# Fitting an antibody to Death on curing protein

This site on Death on curing protein poses a mixed chemical problem: greasy helical side chains lie among charged groups and loops with exposed backbone. The binder is an antibody Fv. Structures and binding effects alike come from a computer model, not from measurement.

Target: MTTTPPRFLSPDMAVAVHDRQLAEHGGLAGVKDIGLLELALARPVNKFGYGETDPSVLAAAYAYGIARNHPLADGNKRTAWVMARLFLRLNGVEIAFDKADAIRTMLALAAGELEESALADWFRGHIVRP

Starting design: VH: QVQLQESGPGLVKPSETLSLTCTVSGFSVSDNDWHWVRQAPGKGLEWLGVIFQGIFPYYNTPFTSRLTISVDTSKNQFSLKLSSVTAADTAVYYCARDDRFTFDHWGQGTLVTVSS VL: EIVLTQSPDFQSVTPKEKVTITCRASQSVLSSLHWYQQKPDQSPKLLIKHASTLHSGIPSRFSGSGSGTDFTLTINSLEAEDAATYYCQQSLQAPLTFGQGTKLEIK

The two are predicted to dock like this:
């Protein structure tokens, strides 16, 4: 259990992650709404400011914010997933999961069928001991 | 108070690997985002790539097969390796710090010449 | 890739005059356009960020305007030290790209 404040992702990283997703999967490039992107990326920082310290909850906040605010022209779901995983990696949290299960989970998130707290529980349930 | 300083060989032979290091003072290299930008003699600026917080590199398309950007936390440095160089890679190479995708701090630049 | 085209490529200017440099993007970059000054044998220096925000320490004679595809850097009452090459840069999407540069020389 760390007492160190979490490290948050650079906002500029979201643009680069999105461009990589487009290079691999196609779709429209670019940020559709800078304000919505900023709002999505502020979500985990705001939760921390109100006392949340669980990295699984903060990672879920990243994914939920991007997947639901749709700040990008395309690829919001895939970008949301990658950003959440990068946050966990930045903070030394390793997860292991079945790939098919991860895909189903992110599809449910994108469809509005998965709550943010349930995504946090999913991340927490997949943490691997160092 | 942020300072960036490029270092490395000024002459590289064709087909070899160009290797440069940027030494950072004033900020932690792993807590920030760092770019490489180059400028061929008499030409404009060309963005090469970035590494975000030491964990996510992203490269300009022409360089994806030849470029590696990495971080050495213990020395507070980040570096560039560009393999299989040709004369077209002759340029002044700059390291720069990211601030909202602007380049608010730059190194002084180092000329690398690719020649036999 | 977003292409930035600056105009003019070169301009010979007189001190105390108003100078205008334009940058046109091949598609909208919203307000994610920035301006740099590069003097001979020096690294670039950030002047204007996000279309119109003056970077800390930059003289108020520099200003920027525009959004979308058309942007302008203005130097009110040019000084001799402003002789340099000026570049615009977009950050709406990767790859990050620069304009080809506008060189200002003193008459």
């Amino acid at each position: 259990m760390t007492t160190t404040p979490p490290r948050f992702l650079s906002p500029d990283m979201a643009v680069a992650v999105h461009d990589r997703q487009l290079a691999e999967h196609g779709g429209l490039a670019g940020v559709k709404d800078i304000g919505l992107l900023e709002l999505a990326l502020a979500r985990p920082v705001n939760k921390f400011g109100y006392g949340e310290t669980d990295p699984s909850v903060l990672a879920a906040a990243y994914a939920y914010g991007i997947a639901r605010n749709h700040p990008l022209a395309d690829g919001n779901k895939r970008t949301a997933w990658v950003m959440a995983r990068l946050f966990l990696r930045l903070n030394g949290v390793e997860i292991a999961f079945d790939k098919a299960d991860a895909i189903r989970t992110m599809l449910a998130l994108a469809a509005g069928e998965l709550e943010e707290s349930a995504l946090a529980d999913w991340f927490r349930g997949h943490i691997v001991r160092p | 108070q942020v300072q960036l300083q490029e270092s490395g060989p000024g002459l590289v032979k064709p087909s070899e690997t160009l290797s440069l290091t940027c030494t950072v003072s004033g900020f932690s290299v792993s807590d920030n985002d760092w770019h490489w930008v180059r400028q061929a003699p008499g030409k404009g600026l060309e963005w090469l790539g970035v590494i975000f917080q030491g964990i996510f590199p992203y490269y300009n398309t022409p360089f994806t097969s030849r470029l590696t950007i990495s971080v050495d936390t213990s020395k507070n440095q980040f570096s560039l390796k560009l393999s299989s160089v040709t004369a077209a890679d002759t340029a002044v190479y700059y390291c720069a710090r990211d601030d909202r995708f602007t380049f608010d701090h730059w190194g002084q630049g180092t000329l690398v010449t690719v020649s036999s | 890739e977003i292409v930035l085209t600056q105009s003019p490529d070169f301009q010979s200017v007189t001190p105390k005059e108003k100078v205008t440099i334009t940058c046109r993007a091949s598609q909208s970059v919203l307000s994610s356009l920035h301006w740099y000054q590069q003097k001979p044998d020096q690294s670039p220096k950030l002047l204007i960020k996000h279309a119109s925000t003056l970077h800390s320490g930059i003289p108020s004679r520099f200003s920027g305007s525009g959004s979308g595809t058309d942007f302008t850097l203005t130097i009110n009452s040019l000084e001799a030290e402003d002789a340099a090459t000026y570049y615009c840069q977009q950050s709406l999407q990767a790859p990050l790209t620069f304009g080809q540069g506008t060189k200002l020389e003193i008459k």

H: and L: mark the binder's heavy and light chains, and unprefixed residues are the target's. Numbering is sequential along each chain. Each variant is compared with the working design, the best so far.

## H:Asp98Gln

H:Asp98, in CDR-H3, sits near the likewise negative Asp12. Is H:Asp98Gln bad news for binding?

No, good news: predicted binding rises, and the swap is kept. Glutamine touches and hydrogen-bonds to Asp12, while H:Phe101 gains contact with Pro11. Trading repulsion for a hydrogen bond probably explains the gain.

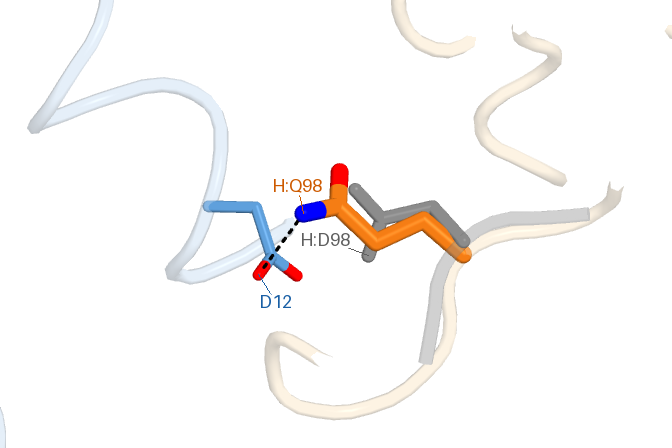
H:Asp98Gln beside Asp12, with the old side chain gray, the new one orange and the target blue. Only one of the repeated predictions is pictured each time, with dashes for its possible hydrogen bonds; the text counts only contacts that most of the models share.

## H:Ser30Gly and L:Leu30Gln

In CDR-H1, the H:Ser30 backbone hydrogen-bonds to Arg7; in CDR-L1, L:Leu30 rests against Ile34. Are these swaps positive, negative or null for affinity?

Positive, the model predicts, and both are kept. Glycine preserves the Arg7 bond. Glutamine still touches Ile34 and bonds to the backbone of Val31, Lys32 and Ile34, a plausible benefit, though neither swap is tested alone.

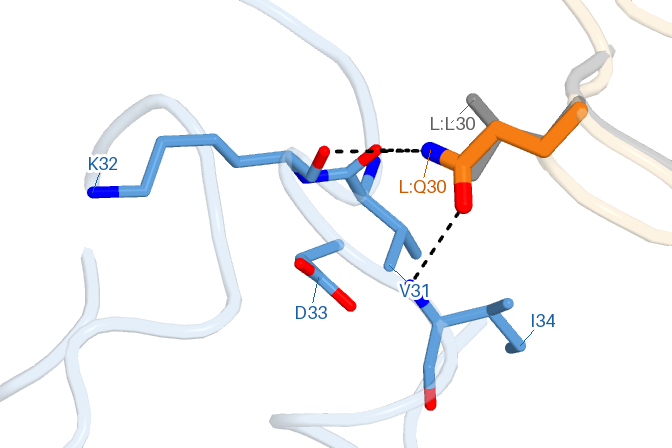
L:Leu30Gln with Val31, Lys32, Asp33 and Ile34.

## H:Phe52Leu

H:Phe52, in CDR-H2, lies against Asp12, Met13 and Ala16. Is the leucine variant affinity-enhancing, affinity-reducing or neutral?

Strongly affinity-reducing by prediction, so it is dropped. The model cannot place the binder reliably. Leucine may be too small to replace the broad ring against this helix.

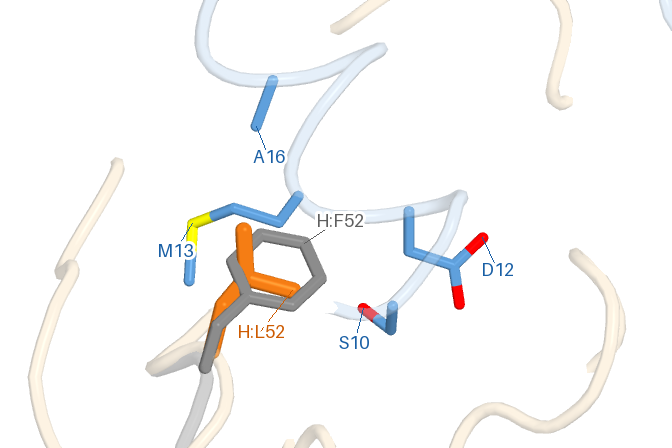
H:Phe52Leu with Ser10, Asp12, Met13 and Ala16.

## H:Phe56Tyr, L:Leu92Phe and L:Gln93Leu

H:Phe56 nestles among Met13, Ala16, Val17, Arg20 and Leu86. In CDR-L3, L:Leu92 touches Val31 and Ile34, while L:Gln93 grazes Val15, Ala29 and Gly30. In which direction do these swaps push binding?

Far downward in the model, and none is kept. Tyrosine retains the same neighbors, L:Phe92 touches only Val31, and L:Leu93 meets Ala29. A hydroxyl in greasy surroundings may be costly, but the swaps' effects cannot be separated.

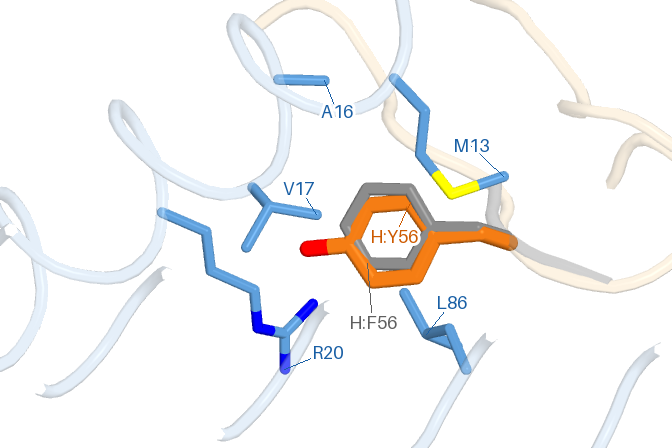
H:Phe56Tyr with Met13, Ala16, Val17, Arg20 and Leu86.

## H:Asp33Met and H:Tyr58Lys

H:Asp33 hydrogen-bonds to Ser10 and sits near Asp12. H:Tyr58 covers Ala16, Asp19 and Arg20, bonding to Asp19. How do these swaps alter the interaction?

The computed interaction is greatly diminished, and both are discarded. No dependable arrangement emerges. Methionine cannot replace aspartate's polar bonding, and lysine may repel Arg20.

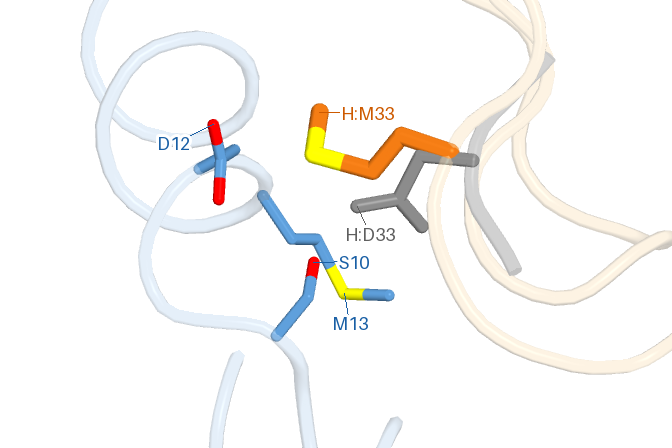
H:Asp33Met overlaid on the earlier pose, with Ser10, Asp12 and Met13.

## H:Gly30Phe and H:Tyr58Phe

H:Gly30 holds Arg7 through its backbone, and H:Tyr58 bonds to Asp19 while lying along the helix. Do two phenylalanines reduce binding?

Yes, predicted binding falls, and the working design stands. H:Phe30 keeps the bond and adds contact with Arg7. H:Phe58 keeps its packing but loses the bond to Asp19, which gains one from the L:Ala94 backbone. These contacts do not clearly explain the decline.

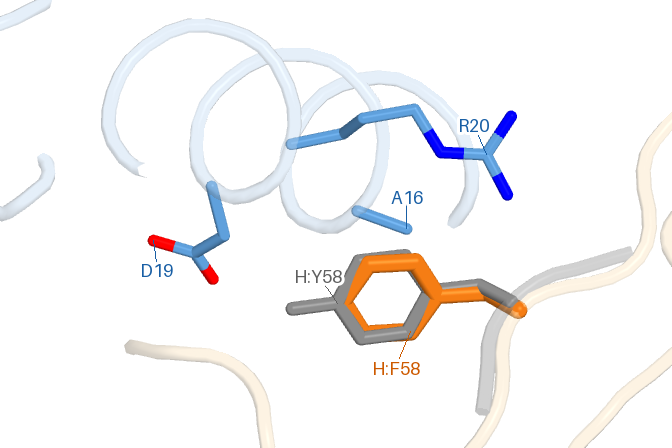
H:Tyr58Phe with Ala16, Asp19 and Arg20.

## H:Pro57Thr, L:Leu92Tyr and L:Gln93Arg

The H:Pro57 backbone bonds to Arg20, L:Leu92 touches Val31 and Ile34, and L:Gln93 skims Val15, Ala29 and Gly30. Is this trio bad news for binding?

No, modelled binding rises, and all three carry forward. Threonine keeps the Arg20 bond, tyrosine rests on Gly30 and bonds to the Val31 backbone, and arginine lies against Asp19 and Ala29.

Elsewhere, H:Gln53 gains contact with Met13 and H:Phe101 with Val15. The L:Ala94 backbone replaces H:Tyr58 in bonding to Asp19, and L:Gln30 loses its bonds to Lys32 and Ile34. Tyrosine's bond and a positive charge near Asp19 may outweigh the losses, but the credit belongs to the set.

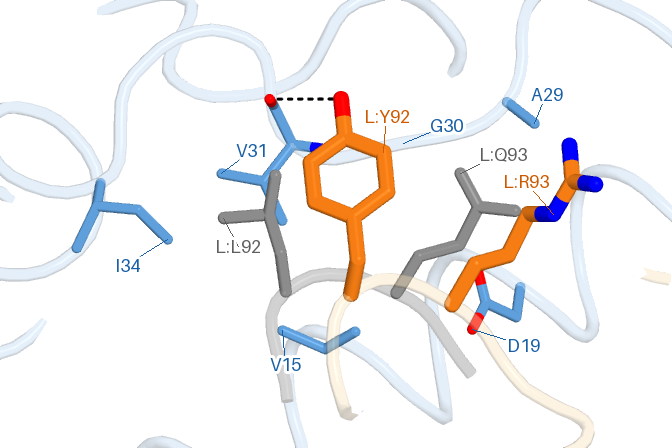
L:Leu92Tyr and L:Gln93Arg with Asp19, Ala29, Gly30 and Val31.

## H:Phe56Leu and L:Tyr92Ile

H:Phe56 spans Met13, Ala16, Val17, Arg20 and Leu86; L:Tyr92 engages Gly30 and Val31. Are these swaps positive, negative or null for affinity?

Negative, by prediction, so neither stays. Leucine reaches only Met13, and isoleucine touches Val31 without bonding. L:Gln30 regains its Lys32 bond, while H:Gln53 loses Leu9. Thinner packing and the missing hydroxyl may both matter.

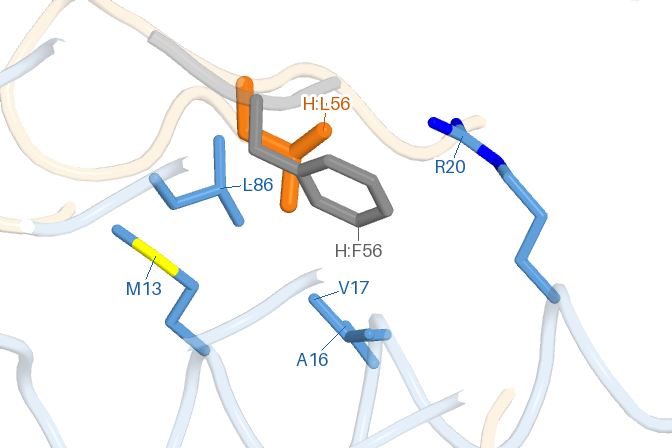
H:Phe56Leu with Met13, Ala16, Val17, Arg20 and Leu86.

## H:Phe56Ile, H:Thr57Asp and L:Gln30Trp

H:Phe56 covers the patch around Met13, the H:Thr57 backbone holds Arg20, and L:Gln30 bonds to the Val31 backbone. Is this variant affinity-enhancing, affinity-reducing or neutral?

Sharply affinity-reducing in the model, so it is set aside. Its placement is uncertain. Losing both a ring's coverage and an amide's hydrogen bond could be responsible.

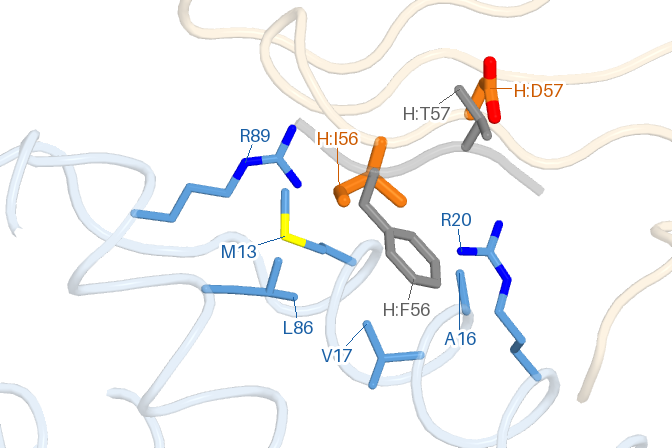
H:Phe56Ile and H:Thr57Asp with Met13, Arg20, Leu86 and Arg89.

## H:Tyr58Asn, H:Phe101Val and L:Tyr92Leu

H:Tyr58 covers Ala16, Asp19 and Arg20, H:Phe101 presses on Asp12 and Val15, and L:Tyr92 engages Gly30 and Val31. Which way do these swaps push binding?

Steeply downward, as computed, and none is kept. Asparagine only brushes Arg20, valine retains just a backbone bond to Asp12, and leucine makes no lasting contact. H:Phe56 also loses packing against Leu86, and L:Ala94 against Asp19. The smaller side chains probably leave gaps.

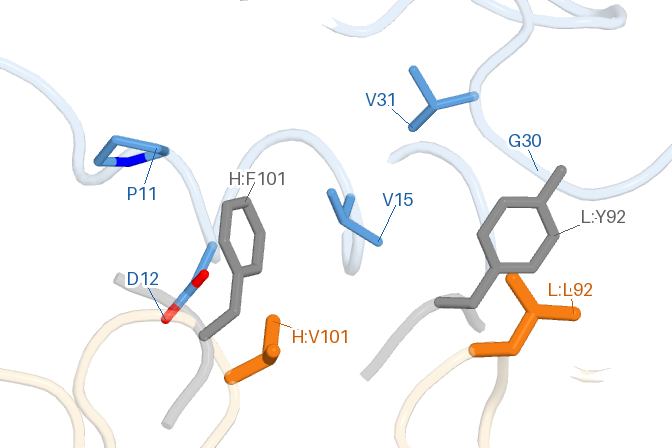
H:Phe101Val and L:Tyr92Leu with Asp12, Val15, Gly30 and Val31.

## H:Ile55Asp and H:Thr57Asp

H:Ile55 sits against Met13, Leu86 and Leu90, and the H:Thr57 backbone bonds to Arg20. How do two aspartates alter the interaction?

The predicted interaction is much weaker, and both are dropped. The model finds no convincing fit, perhaps because burying a carboxylate against greasy side chains is costly.

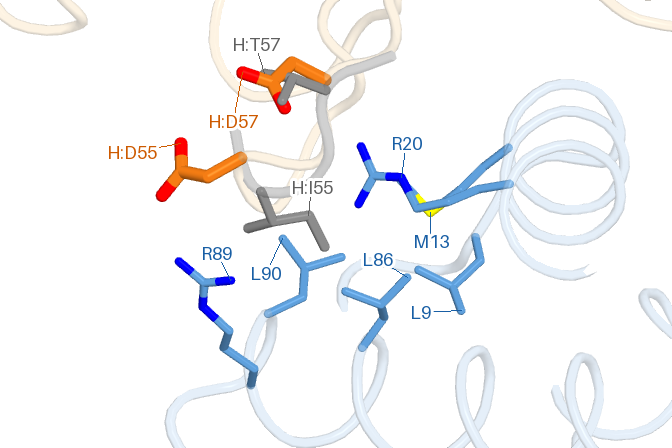
H:Ile55Asp and H:Thr57Asp with Met13, Arg20, Leu86 and Leu90.

## H:Asp31Tyr and H:Gln98Tyr

H:Asp31 forms a salt bridge with Arg7, and H:Gln98 hydrogen-bonds to Asp12. Do two tyrosines reduce binding?

Yes, modelled binding drops heavily, so the working design stands. Each ring touches the old partner, but the salt bridge and hydrogen bond vanish. Packing apparently cannot replace this pair of polar links.

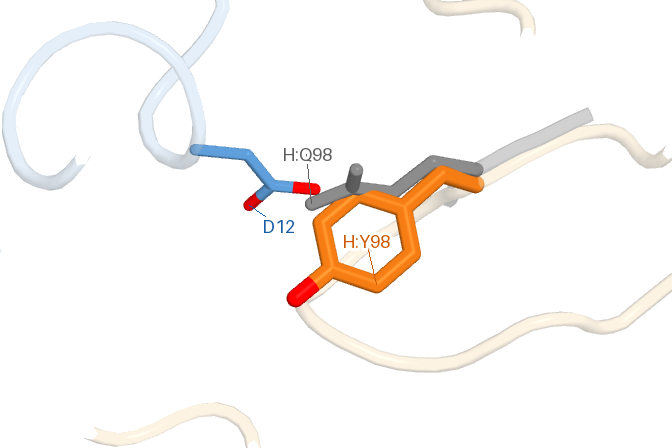
H:Gln98Tyr beside Asp12.

## H:Phe52Leu, H:Ile55Glu and H:Phe101Lys

H:Phe52 touches Asp12, Met13 and Ala16; H:Ile55 meets Met13, Leu86 and Leu90; H:Phe101 covers Asp12 and Val15. Are these swaps bad news for binding?

Yes, predicted binding suffers badly, and all are discarded. No trustworthy structure results. H:Phe52Leu is already very damaging alone, so the cost of the new charges is unknown.

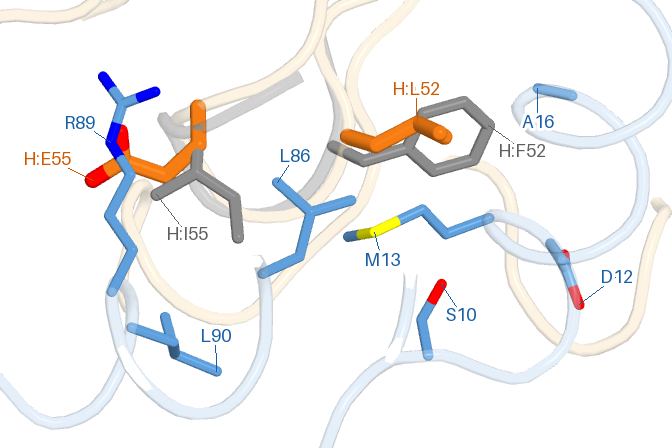
H:Ile55Glu and H:Phe52Leu overlaid on the earlier pose, with Asp12, Met13, Leu86 and Leu90.

## H:Gln53Glu and L:Tyr92Phe

H:Gln53 bonds to the backbone of Phe8 and Ser10 and touches Leu9, Met13 and Leu90. L:Tyr92 bonds to the Val31 backbone. Are these swaps positive, negative or null for affinity?

Strongly negative in the model, and neither stays. The binder's position is unresolved. Both swaps roughly preserve shape but remove hydrogen-bond donors, which the target's backbone may need.

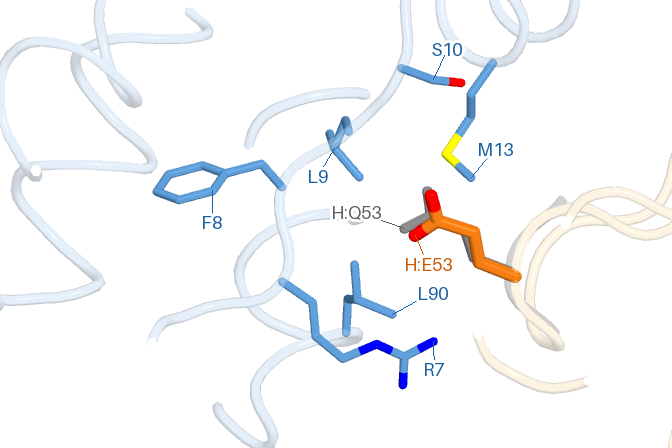
H:Gln53Glu with Phe8, Leu9, Ser10, Met13 and Leu90.

## H:Asn32Asp, H:Arg100His and L:Tyr92Phe

H:Asn32 has no consistent target partner, the H:Arg100 backbone bonds to Asp12, and L:Tyr92 engages Gly30 and Val31. Is this variant affinity-enhancing, affinity-reducing or neutral?

Affinity-reducing, by prediction, so it is dropped. H:Asp32 remains unengaged, histidine grazes Asp12, and phenylalanine merely skims Val15, Gly30 and Val31. The lost hydrogen bonds are a likely cause.

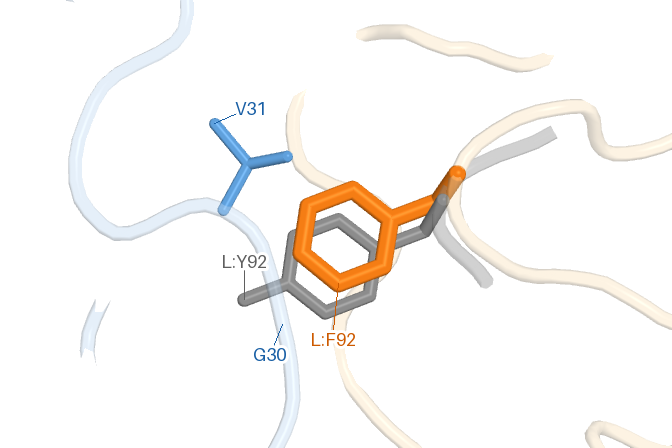
L:Tyr92Phe with Gly30 and Val31.

## H:Gln53Val, H:Ile55Gln and L:Tyr92Glu

H:Gln53 holds the backbone of Phe8 and Ser10, H:Ile55 meets Met13, Leu86 and Leu90, and L:Tyr92 bonds to Val31. In which direction do these swaps push binding?

Far downward, the model predicts, and none is kept. No reliable placement emerges. Valine cannot make glutamine's bonds, and an amide probably suits the greasy patch poorly.

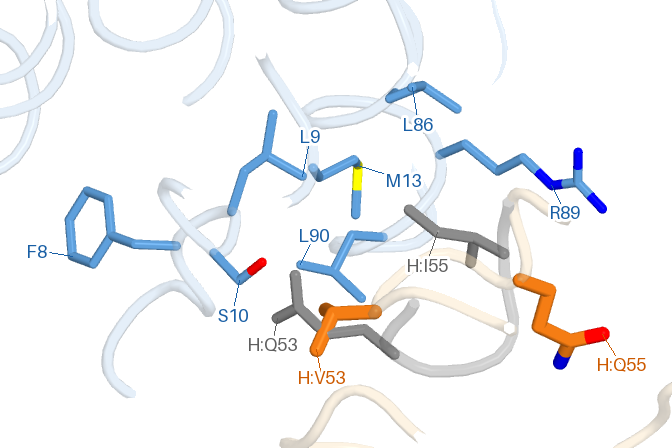
H:Gln53Val and H:Ile55Gln overlaid on the earlier pose, with Phe8, Ser10, Met13 and Leu90.

## What this target wants

The best design carries H:Ser30Gly, H:Pro57Thr, H:Asp98Gln, L:Leu30Gln, L:Leu92Tyr and L:Gln93Arg. Its predicted binding is far better than the start's, and its interface is modelled with confidence.

Final design: VH: QVQLQESGPGLVKPSETLSLTCTVSGFSVGDNDWHWVRQAPGKGLEWLGVIFQGIFTYYNTPFTSRLTISVDTSKNQFSLKLSSVTAADTAVYYCARQDRFTFDHWGQGTLVTVSS VL: EIVLTQSPDFQSVTPKEKVTITCRASQSVQSSLHWYQQKPDQSPKLLIKHASTLHSGIPSRFSGSGSGTDFTLTINSLEAEDAATYYCQQSYRAPLTFGQGTKLEIK

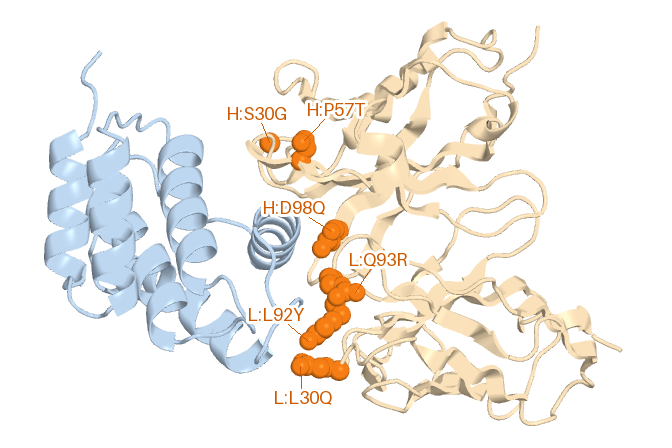
The final complex, with the target pale blue, the binder pale orange and changed side chains as orange spheres.

The predictions favor a hydrophobic core against the helices: rings at H:Phe52, H:Phe56, H:Tyr58 and H:Phe101, with H:Ile55 against Met13, Leu86 and Leu90. Around it they favor matched polar partners: acidic H:Asp31 for Arg7, H:Asp33 for Ser10, neutral H:Gln98 for Asp12, and basic L:Arg93 near Asp19. H:Gln53, L:Gln30 and L:Tyr92 supply hydrogen bonds to exposed loop backbone.

They disfavor shrinking the rings, putting polar groups into the greasy patch, and removing the salt bridge or the donors that reach the target's backbone. Only the preferences for H:Gln98 and H:Phe52 rest on single swaps; the others are inferred from combinations.